Client: The target is the nitrogen fixation protein NifT from Bacillaceae: MLYMKVTRNFDVKTEKQTFEFIKGKLYPIETMVEDTITVVVDDPTGYWGGRIRLSMTNEADFIIVAHPQAQV
The binder is a nanobody, numbered sequentially along its chain, and it starts as: QVQLQESGGGLVQAGGSLRLSCAAAGRLSSFHDVGWFRQAPGKEREFVGTMDIFTGITYYADSVKGRFIISRDNAKNTVYLQMNSLKPEDTAVYYCAALKVPKGSNEEDVYWGQGTQVTVSS

A model of the two together, with the target as the first chain:
């Protein structure tokens, strides 16, 4: 399973709200198509099913990791 | 400019069915999602469901799961909302919406249709 690991705080403005992505946190990637990823966020009232789409061309703020390790 | 046009709204008895259509002026593949929202009088607009255009995977609000089905016809550049087992609580203006993420952007662009009225009588 792939994850987006945030390397620098950034936010995404949606029609309903601004969602903040926090440095060091991991967000599950649901789909990756062309240059766009879809990440799952914990927003049960959020639009689009609790998913946010991100352009991979903004990779200065995150990296894509496989099998992230929770160990020290 | 507006790229989406809804149709298929109307009056229906509780327990009935209705199918809404959302015709895109261009290709559906120009969007990442096409989905449906609704707004009842005096309430905030709420999410109904969406289709990921590339994968065909659908997502629904809990209030409509199992009753509403989103499908598409790529040849007609149209997304449908099949509404079954309708309840008076489903009465609202239904909006088609399309989502596109421009390359290099931290913002989602959302394009809205004009809305179509659905009224479910008891």
């Amino acid at each position: 399973m792939l994850y987006m690991k945030v390397t620098r705080n950034f936010d995404v403005k949606t029609e309903k709200q601004t969602f903040e992505f926090i440095k060091g946190k991991l967000y599950p990637i649901e789909t990756m198509v062309e240059d766009t990823i879809t990440v799952v966020v914990d927003d049960p009232t959020g639009y689009w099913g609790g998913r946010i789409r991100l352009s991979m061309t903004n990779e200065a703020d995150f990296i894509i990791v496989a099998h992230p390790q929770a160990q020290v | 400019q507006v790229q989406l046009q809804e149709s298929g709204g109307g009056l229906v008895q509780a327990g009935g069915s209705l199918r809404l259509s959302c015709a895109a002026a261009g290709r559906l593949s120009s969007f990442h999602d096409v989905g449906w929202f609704r707004q009842a009088p005096g309430k905030e607009r709420e999410f109904v469901g969406t289709m990921d255009i590339f994968t065909g995977i659908t997502y629904y609000a809990d209030s409509v799961k199992g009753r509403f089905i989103i499908s598409r016809d790529n040849a007609k550049n149209t997304v449908y909302l099949q509404m079954n087992s309708l309840k008076p609580e489903d009465t609202a203006v239904y909006y088609c919406a399309a989502l596109k993420v421009p390359k290099g952007s931290n913002e989602e662009d959302v394009y809205w249709g004009q809305g179509t009225q659905v009224t479910v009588s008891s």

Consultant: Every structure and every effect on binding discussed here is computed from models, not measured, so each one is a prediction.

Client: The first round changes one residue in CDR3, the nanobody's third binding loop: Asn106Lys. What happens?

Consultant: It is predicted to boost binding, and it becomes the parent for the next round. Asn106 hydrogen-bonds to the target's Asn58, and its backbone pairs with the backbone of the target's Lys13. Lys106 gives up both contacts. Instead it lies against the target's Phe10 and forms salt bridges with Glu59 and Asp61. The likely reason is charge: a positive side chain suits this acidic patch better than a neutral one.

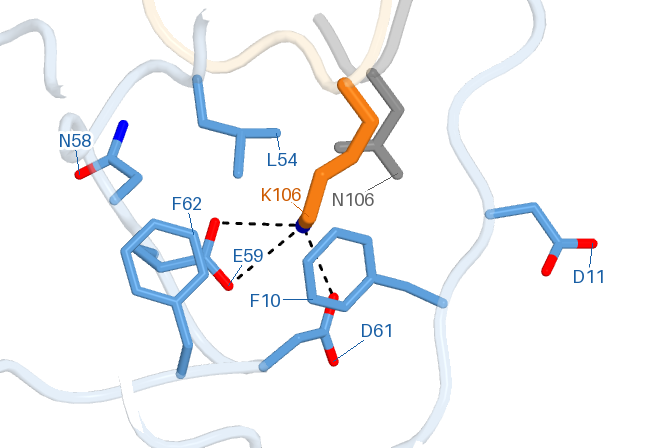
Asn106Lys, with the old side chain in gray, the new one in orange and the target's residues, including Phe10, Glu59 and Asp61, in blue. Only one of the repeated predictions is pictured each time, with dashes for its possible hydrogen bonds; some don't hold up in repeat predictions, and the text doesn't count them.

Client: Next is CDR2, where Phe54Ile swaps an aromatic side chain for a smaller, branched one. Does the parent change?

Consultant: No, the mutation is predicted to be tolerated, with no clear effect either way, so the parent stays. Phe54 rests on the target's Val33, and Ile54 does the same. Both side chains are greasy, which probably explains why the exchange costs so little against a greasy valine.

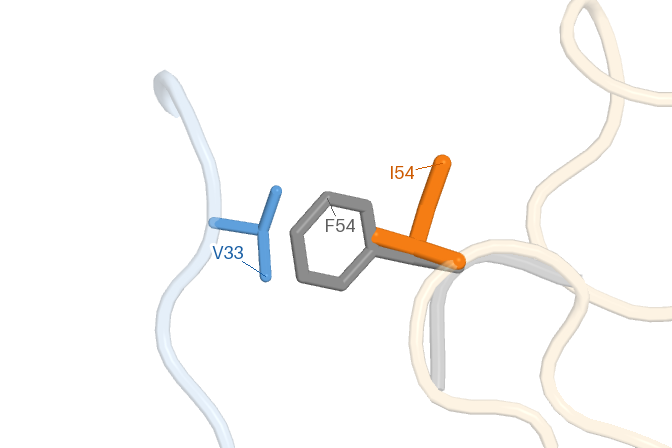
Phe54Ile beside the target's Val33.

Client: Gly35Pro puts a rigid residue at the end of CDR1. What is the effect?

Consultant: A predicted loss, so the mutation is dropped. Gly35 has only a marginal contact with the target's Trp48, whereas Pro35 sits firmly against it. That gain comes with losses nearby: the binder's Asp33 and Thr50 both lose their contact with Trp48, and the backbone of Arg45 loses its hydrogen bond to the target's Tyr47. Perhaps the stiff proline disturbs its neighbors more than its own contact repays.

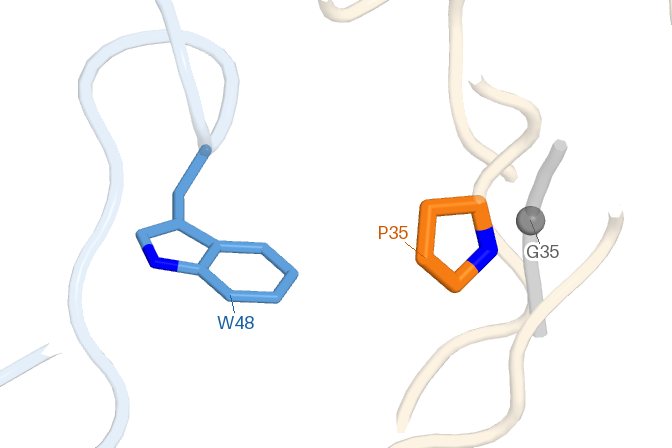
Gly35Pro beside the target's Trp48.

Client: The following round makes two mutations together: Tyr59Lys in CDR2 and Lys103Arg in CDR3. How does the pair do?

Consultant: Together they are predicted to diminish binding, and the parent is unchanged. Tyr59 hydrogen-bonds to the target's Glu30 and also touches Gly49 and Arg51. Lys59 keeps only Arg51, a residue of its own charge, so repulsion is a plausible part of the cost. At the other site, Lys103 touches the target's Asp35 and Thr57, while Arg103 holds no steady contact. This round alone can't say which mutation does the harm.

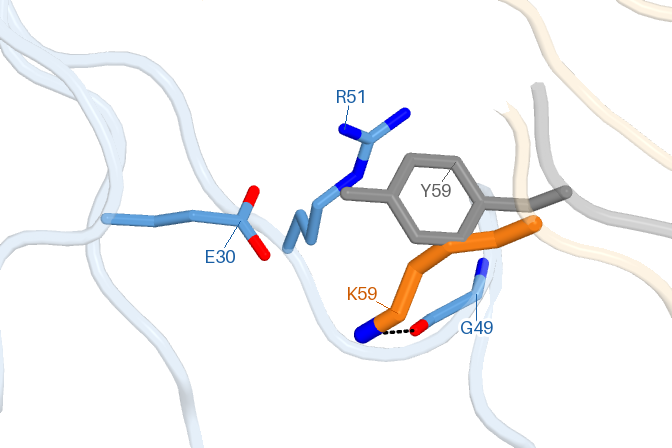
Tyr59Lys near the target's Glu30, Gly49 and Arg51.

Client: Glu108Gln, in CDR3, removes a negative charge and changes little else. Does that matter?

Consultant: It matters a great deal: the predicted gain is large, and this design becomes the parent. The side chain of Glu108 hydrogen-bonds to the backbone of the target's Arg53 and touches Ile52. Gln108 keeps the bond to Arg53, adds one to the target's Tyr47 and settles against Val12. Elsewhere, the binder's Asp52 gains a salt bridge with Arg53 and a hydrogen bond to Thr31. A neutral side chain that can still hydrogen-bond seems to fit this spot better than a charged one.

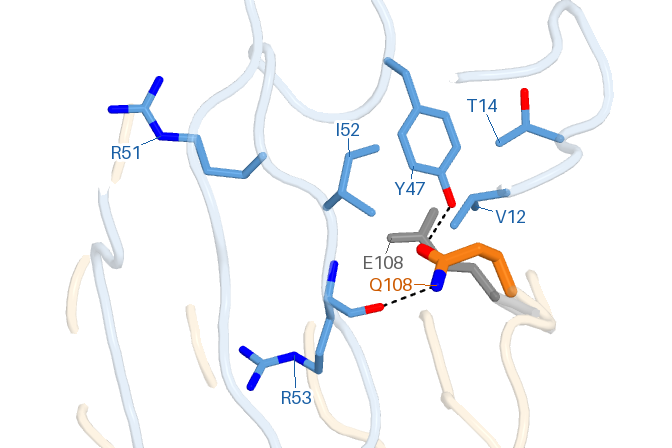
Glu108Gln among the target's Val12, Tyr47 and Arg53.

Client: His32Asn shortens a CDR1 side chain and keeps it polar. Is there a cost?

Consultant: None that stands out. Binding is predicted to be about level, and the parent stays. His32 touches the target's Thr36 and Arg53, while Asn32 reaches only Arg53. The contact with Thr36 therefore appears to contribute little here.

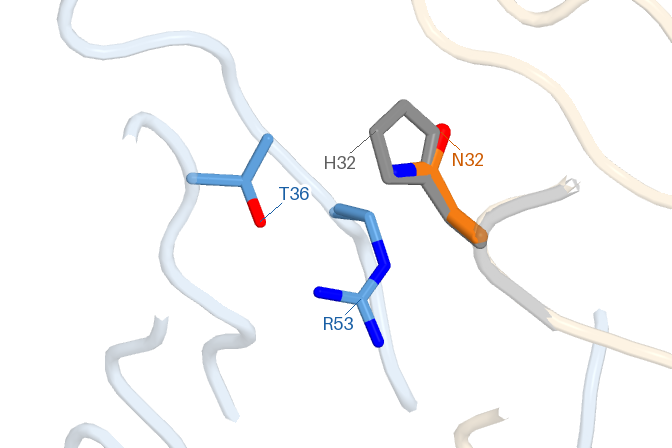
His32Asn near the target's Thr36 and Arg53.

Client: Now two CDR3 mutations at once: Gly104Tyr, which adds a large aromatic side chain, and Lys106Arg, which keeps the positive charge. Do they help?

Consultant: Predicted binding is essentially unchanged, so they are not carried forward. The backbone of Gly104 hydrogen-bonds to the target's Ser55. Tyr104 loses that bond but lies against Thr57, and the backbone of the binder's Lys103 picks up a bond to Ser55 instead. Arg106 keeps the salt bridges to Glu59 and Asp61, as expected from its matching charge. The pair is neutral as a whole, though small opposing effects could be hidden inside it.

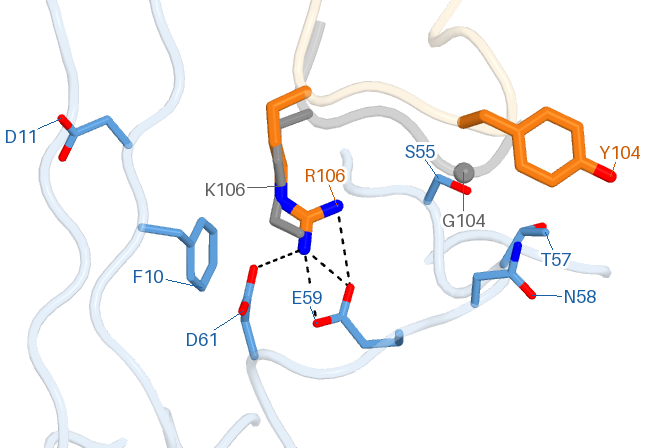
Gly104Tyr and Lys106Arg near the target's Ser55, Thr57, Glu59 and Asp61.

Client: Val110Phe enlarges a greasy side chain near the end of CDR3. Is bigger better?

Consultant: Not according to the models: the mutation is predicted to be damaging, and the parent holds. Val110 only grazes the target's Tyr47 and Trp48. Phe110 makes fuller contact with both and also reaches Thr14 and Glu15. The contact list therefore improves while the predicted binding falls, so the contacts don't explain the result. One possibility is that the ring is too bulky to fit without strain.

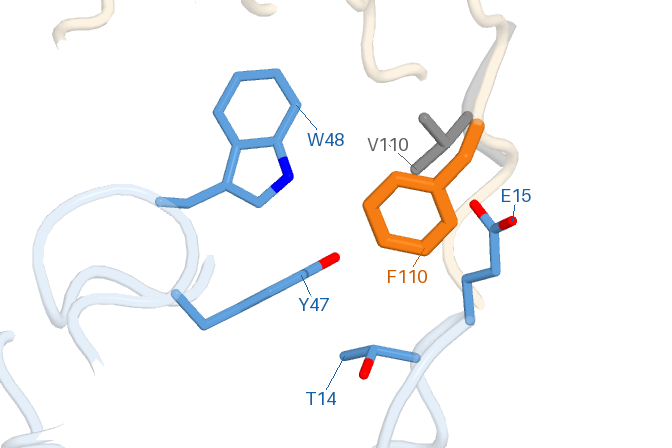
Val110Phe near the target's Thr14, Glu15, Tyr47 and Trp48.

Client: What about Thr50Ile in CDR2, which trades a small polar side chain for a greasy one?

Consultant: This is a predicted loss, and Thr50 remains. Both Thr50 and Ile50 rest on the target's Trp48. Away from the site, the binder's Glu44 loses a salt bridge with the target's Lys16, but the same bond also disappears in the Gly104Tyr and Lys106Arg round, where binding holds level. Nothing in the contacts clearly accounts for the drop.

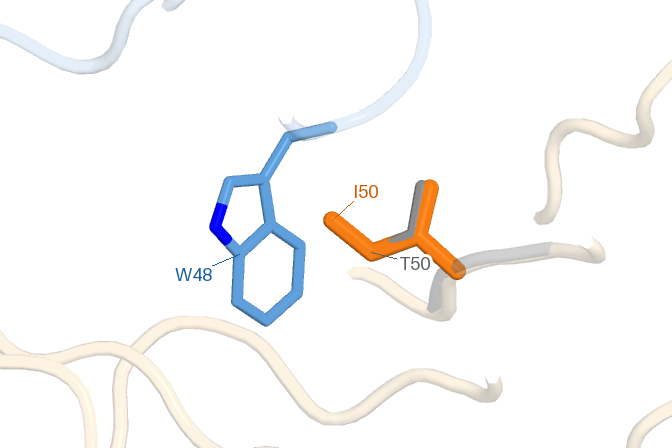
Thr50Ile beside the target's Trp48.

Client: Another pair: Tyr59Asp in CDR2 and Leu99Asn in CDR3. The first adds a negative charge, and the second turns a greasy residue polar. What is the outcome?

Consultant: The combination is predicted to weaken binding, so the parent stays. Tyr59 touches the target's Gly49 and Arg51. Asp59 loses Gly49 but gains a salt bridge with Arg51, a match of charges that doesn't rescue the design. Leu99 and Asn99 both touch the target's Trp48, though a polar amide is probably a poorer partner for that large aromatic ring. The two mutations aren't separated, so neither can be blamed with confidence.

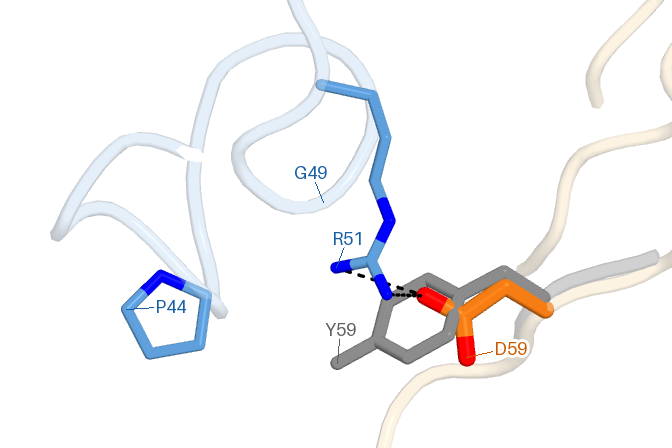
Tyr59Asp near the target's Pro44, Gly49 and Arg51.

Client: Back to CDR1 with His32Gln. Gln is one carbon longer than the Asn tried earlier. Does it behave the same way?

Consultant: No, this one is predicted to diminish binding, and His32 stays. Oddly, the contacts look the same as for Asn32: Gln32 keeps the target's Arg53 and loses Thr36. The lost contact can't be the explanation, because Asn32 loses it without a clear penalty. The extra length and flexibility of Gln may be what hurts, but the contacts don't show it.

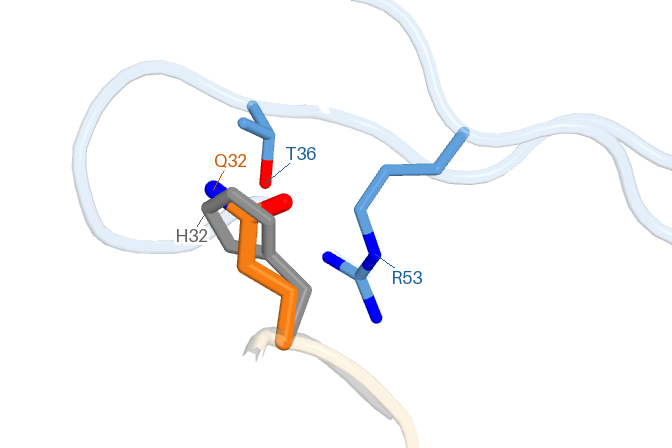
His32Gln near the target's Thr36 and Arg53.

Client: His32Asn returns, this time joined by Lys103Arg in CDR3. Where does that land?

Consultant: Level with the parent, which is kept. Asn32 again touches the target's Arg53 but not Thr36. Lys103 touches Thr57, while Arg103 touches both Thr57 and Asp35 and forms a salt bridge with Asp35. Both side chains at position 103 are positive, which may be why the swap is tolerated. The earlier loss with Tyr59Lys therefore looks more likely to come from position 59, although the parent has changed since then.

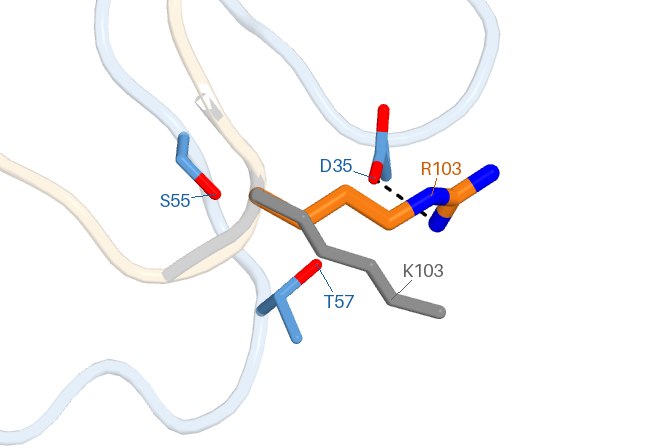
Lys103Arg near the target's Asp35, Ser55 and Thr57.

Client: Asp33Arg reverses a charge in CDR1. How does the interface take it?

Consultant: Badly enough to count as a predicted loss, so Asp33 stays. Asp33 forms a salt bridge with the target's Arg53 and rests on Trp48. Arg33 keeps Trp48 and finds a new salt bridge with Glu30, but it now sits close to Arg53 with the same charge. Trading attraction for repulsion there is the likeliest cause.

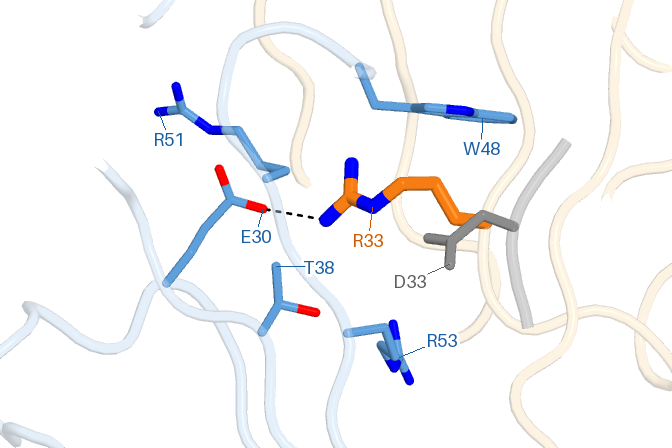
Asp33Arg near the target's Glu30, Trp48, Arg51 and Arg53.

Client: Phe54Tyr adds a hydroxyl group to the aromatic ring in CDR2. Is there any benefit?

Consultant: No clear one; the mutation is predicted to be tolerated and the parent is unchanged. Phe54 lies against the target's Val33 and Glu34. Tyr54 keeps both contacts and adds a hydrogen bond to Glu34. That extra bond seems to bring little, perhaps because the hydroxyl group gives up contact with water to make it.

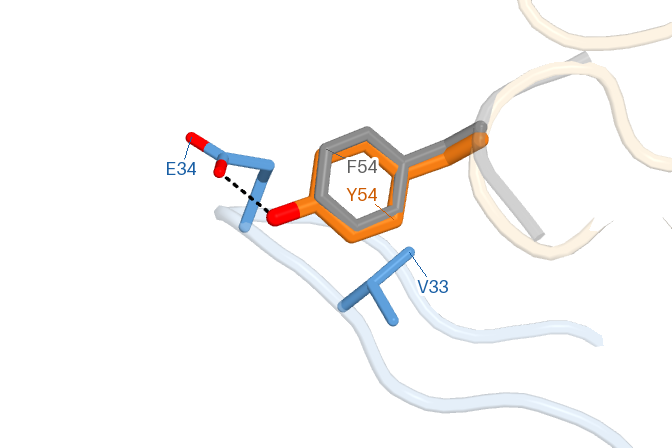
Phe54Tyr near the target's Val33 and Glu34.

Client: Lys106Met keeps a long side chain in CDR3 but removes its charge. Can length alone do the job?

Consultant: Apparently not, since binding is predicted to drop and Lys106 is retained. Lys106 touches the target's Phe10 and forms salt bridges with Glu59 and Asp61. Met106 keeps Phe10 and loses both salt bridges. This fits the earlier rounds and suggests that the positive charge matters here, not just the reach.

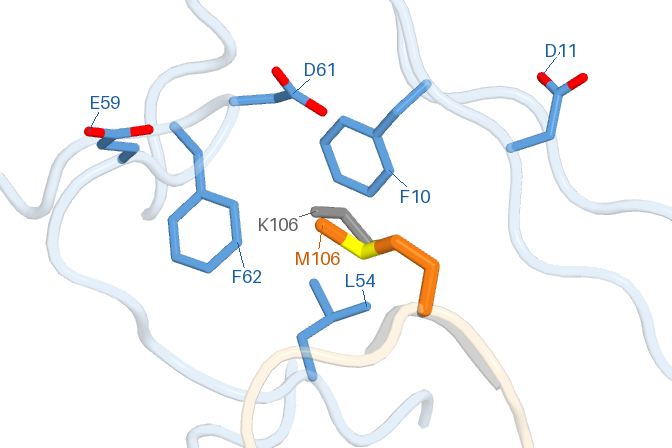
Lys106Met near the target's Phe10, Glu59 and Asp61.

Client: Two greasy swaps come together: Phe54Met in CDR2 and Val110Ile in CDR3. What do they do?

Consultant: They leave predicted binding roughly where it is, and the parent stands. Met54 touches the target's Val33 and Glu34 just as Phe54 does. Ile110 rests on Tyr47, where Val110 makes only passing contact with Tyr47 and Trp48. Each mutation replaces one greasy side chain with another, which probably explains the small combined effect.

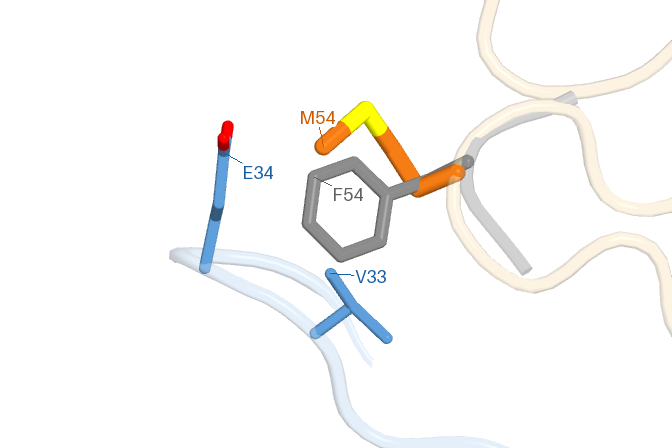
Phe54Met near the target's Val33 and Glu34.

Client: The next pair is in CDR3: Pro102Phe and Gln108Leu. The second makes a polar residue greasy. What follows?

Consultant: A large predicted loss, so both are discarded. Gln108 hydrogen-bonds to the target's Tyr47 and to the backbone of Arg53. Leu108 touches Val12 and Thr14 but makes neither bond, because its side chain can't hydrogen-bond. Residue 102 has only a slight contact with Ser55 before and after. The lost bonds make Gln108Leu the natural suspect, but Pro102Phe isn't tested alone and may contribute.

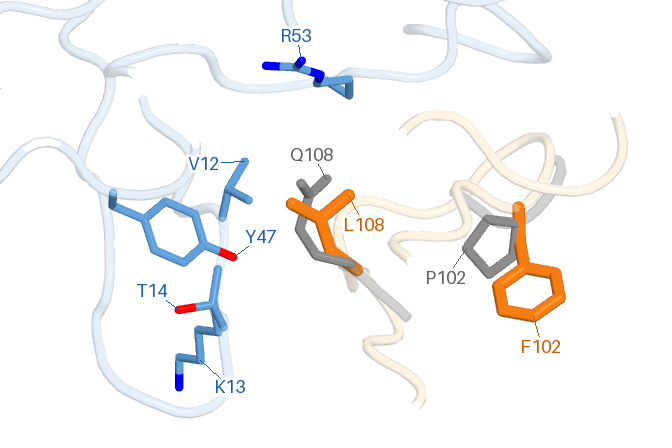
Pro102Phe and Gln108Leu, with the target's Val12, Thr14, Tyr47 and Arg53.

Client: Gly104Arg places a long, charged side chain where the parent has none. Is there room for it?

Consultant: The models suggest it is severely damaging, and Gly104 stays. The backbone of Gly104 hydrogen-bonds to the target's Ser55. Arg104 loses that bond and only brushes Asn58. In CDR2, the binder's Asp52 also loses its links to the target's Thr31 and Arg53. Size alone is a weak explanation, since Tyr104 is tolerated alongside Lys106Arg; the added positive charge may be what suits this spot badly.

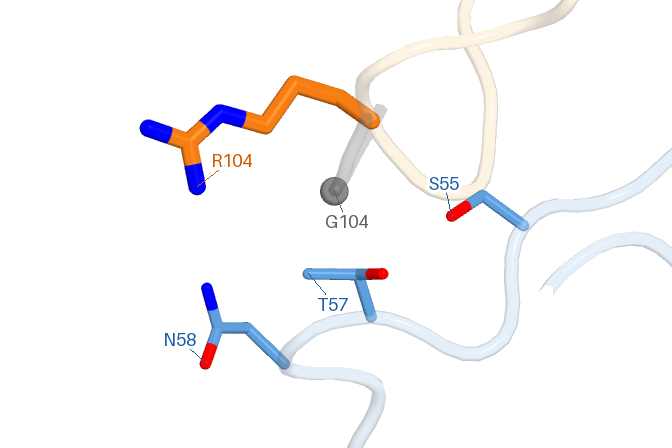
Gly104Arg near the target's Ser55, Thr57 and Asn58.

Client: Tyr59Leu in CDR2 is paired with Ser105Thr in CDR3. One makes a residue greasier, and the other adds a methyl group. Does the parent survive?

Consultant: It is replaced: the pair is predicted to be advantageous, and the new design takes over as the parent. Leu59 touches the target's Gly49 and Arg51, just as Tyr59 does. Thr105, like Ser105, makes only faint contact with Ser55. The binder's Lys103 also gains contact with Asp35. These differences are too small to explain the gain, and the two mutations can't be credited separately.

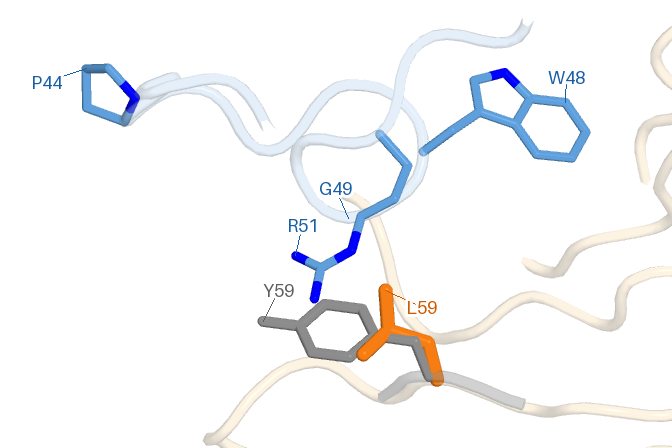
Tyr59Leu near the target's Pro44, Trp48, Gly49 and Arg51.

Client: Which design stands as the overall best?

Consultant: The one from that round. It carries Asn106Lys, Glu108Gln, Tyr59Leu and Ser105Thr, and its predicted binding is far stronger than the starting nanobody's: QVQLQESGGGLVQAGGSLRLSCAAAGRLSSFHDVGWFRQAPGKEREFVGTMDIFTGITLYADSVKGRFIISRDNAKNTVYLQMNSLKPEDTAVYYCAALKVPKGTKEQDVYWGQGTQVTVSS

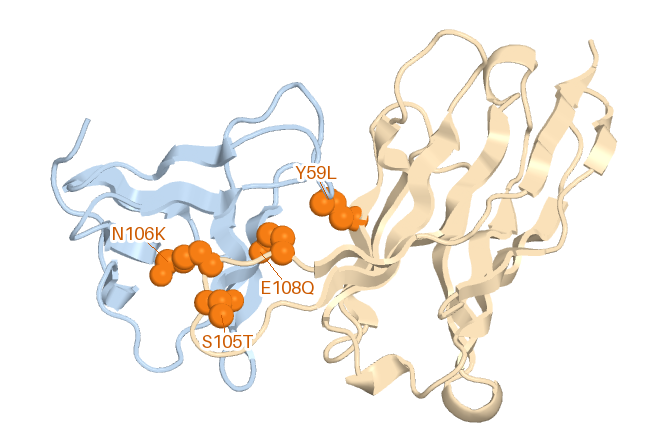
The whole final complex, with the target in pale blue, the binder in pale orange and the side chains that differ from the start as orange spheres.

Client: What does this target want from a binder?

Consultant: The predictions favor matching its charges first. Position 106 should be positive, facing the target's Glu59 and Asp61: Lys beats both Asn and Met, and Arg looks acceptable in a pair. Position 103 also suits a positive side chain near Asp35. Position 33 should stay negative to hold Arg53, and Asp52 makes a similar link, though it is never varied.

Position 108 calls for a side chain that is polar but neutral. Gln is far better than Glu, and Leu comes with a large loss, though in a pair.

Around the target's Trp48, restraint pays. Thr50 is preferred to Ile, Gly35 to Pro and Val110 to Phe, while Ile110 passes in a pair. Leu99 is best left greasy, with the caution that Asn99 is tried only alongside Tyr59Asp.

Position 54 is forgiving: Phe, Ile and Tyr are about equal, and Met holds level in a pair. Position 32 accepts His or Asn but not Gln. At position 59, Leu is the favored choice, while Lys and Asp both appear in losing pairs, so a charge there looks risky.

The things to avoid are a positive charge beside Arg53, Arg at position 104 and the assumption that more contact means better binding. Phe110 gains contacts and still loses ground.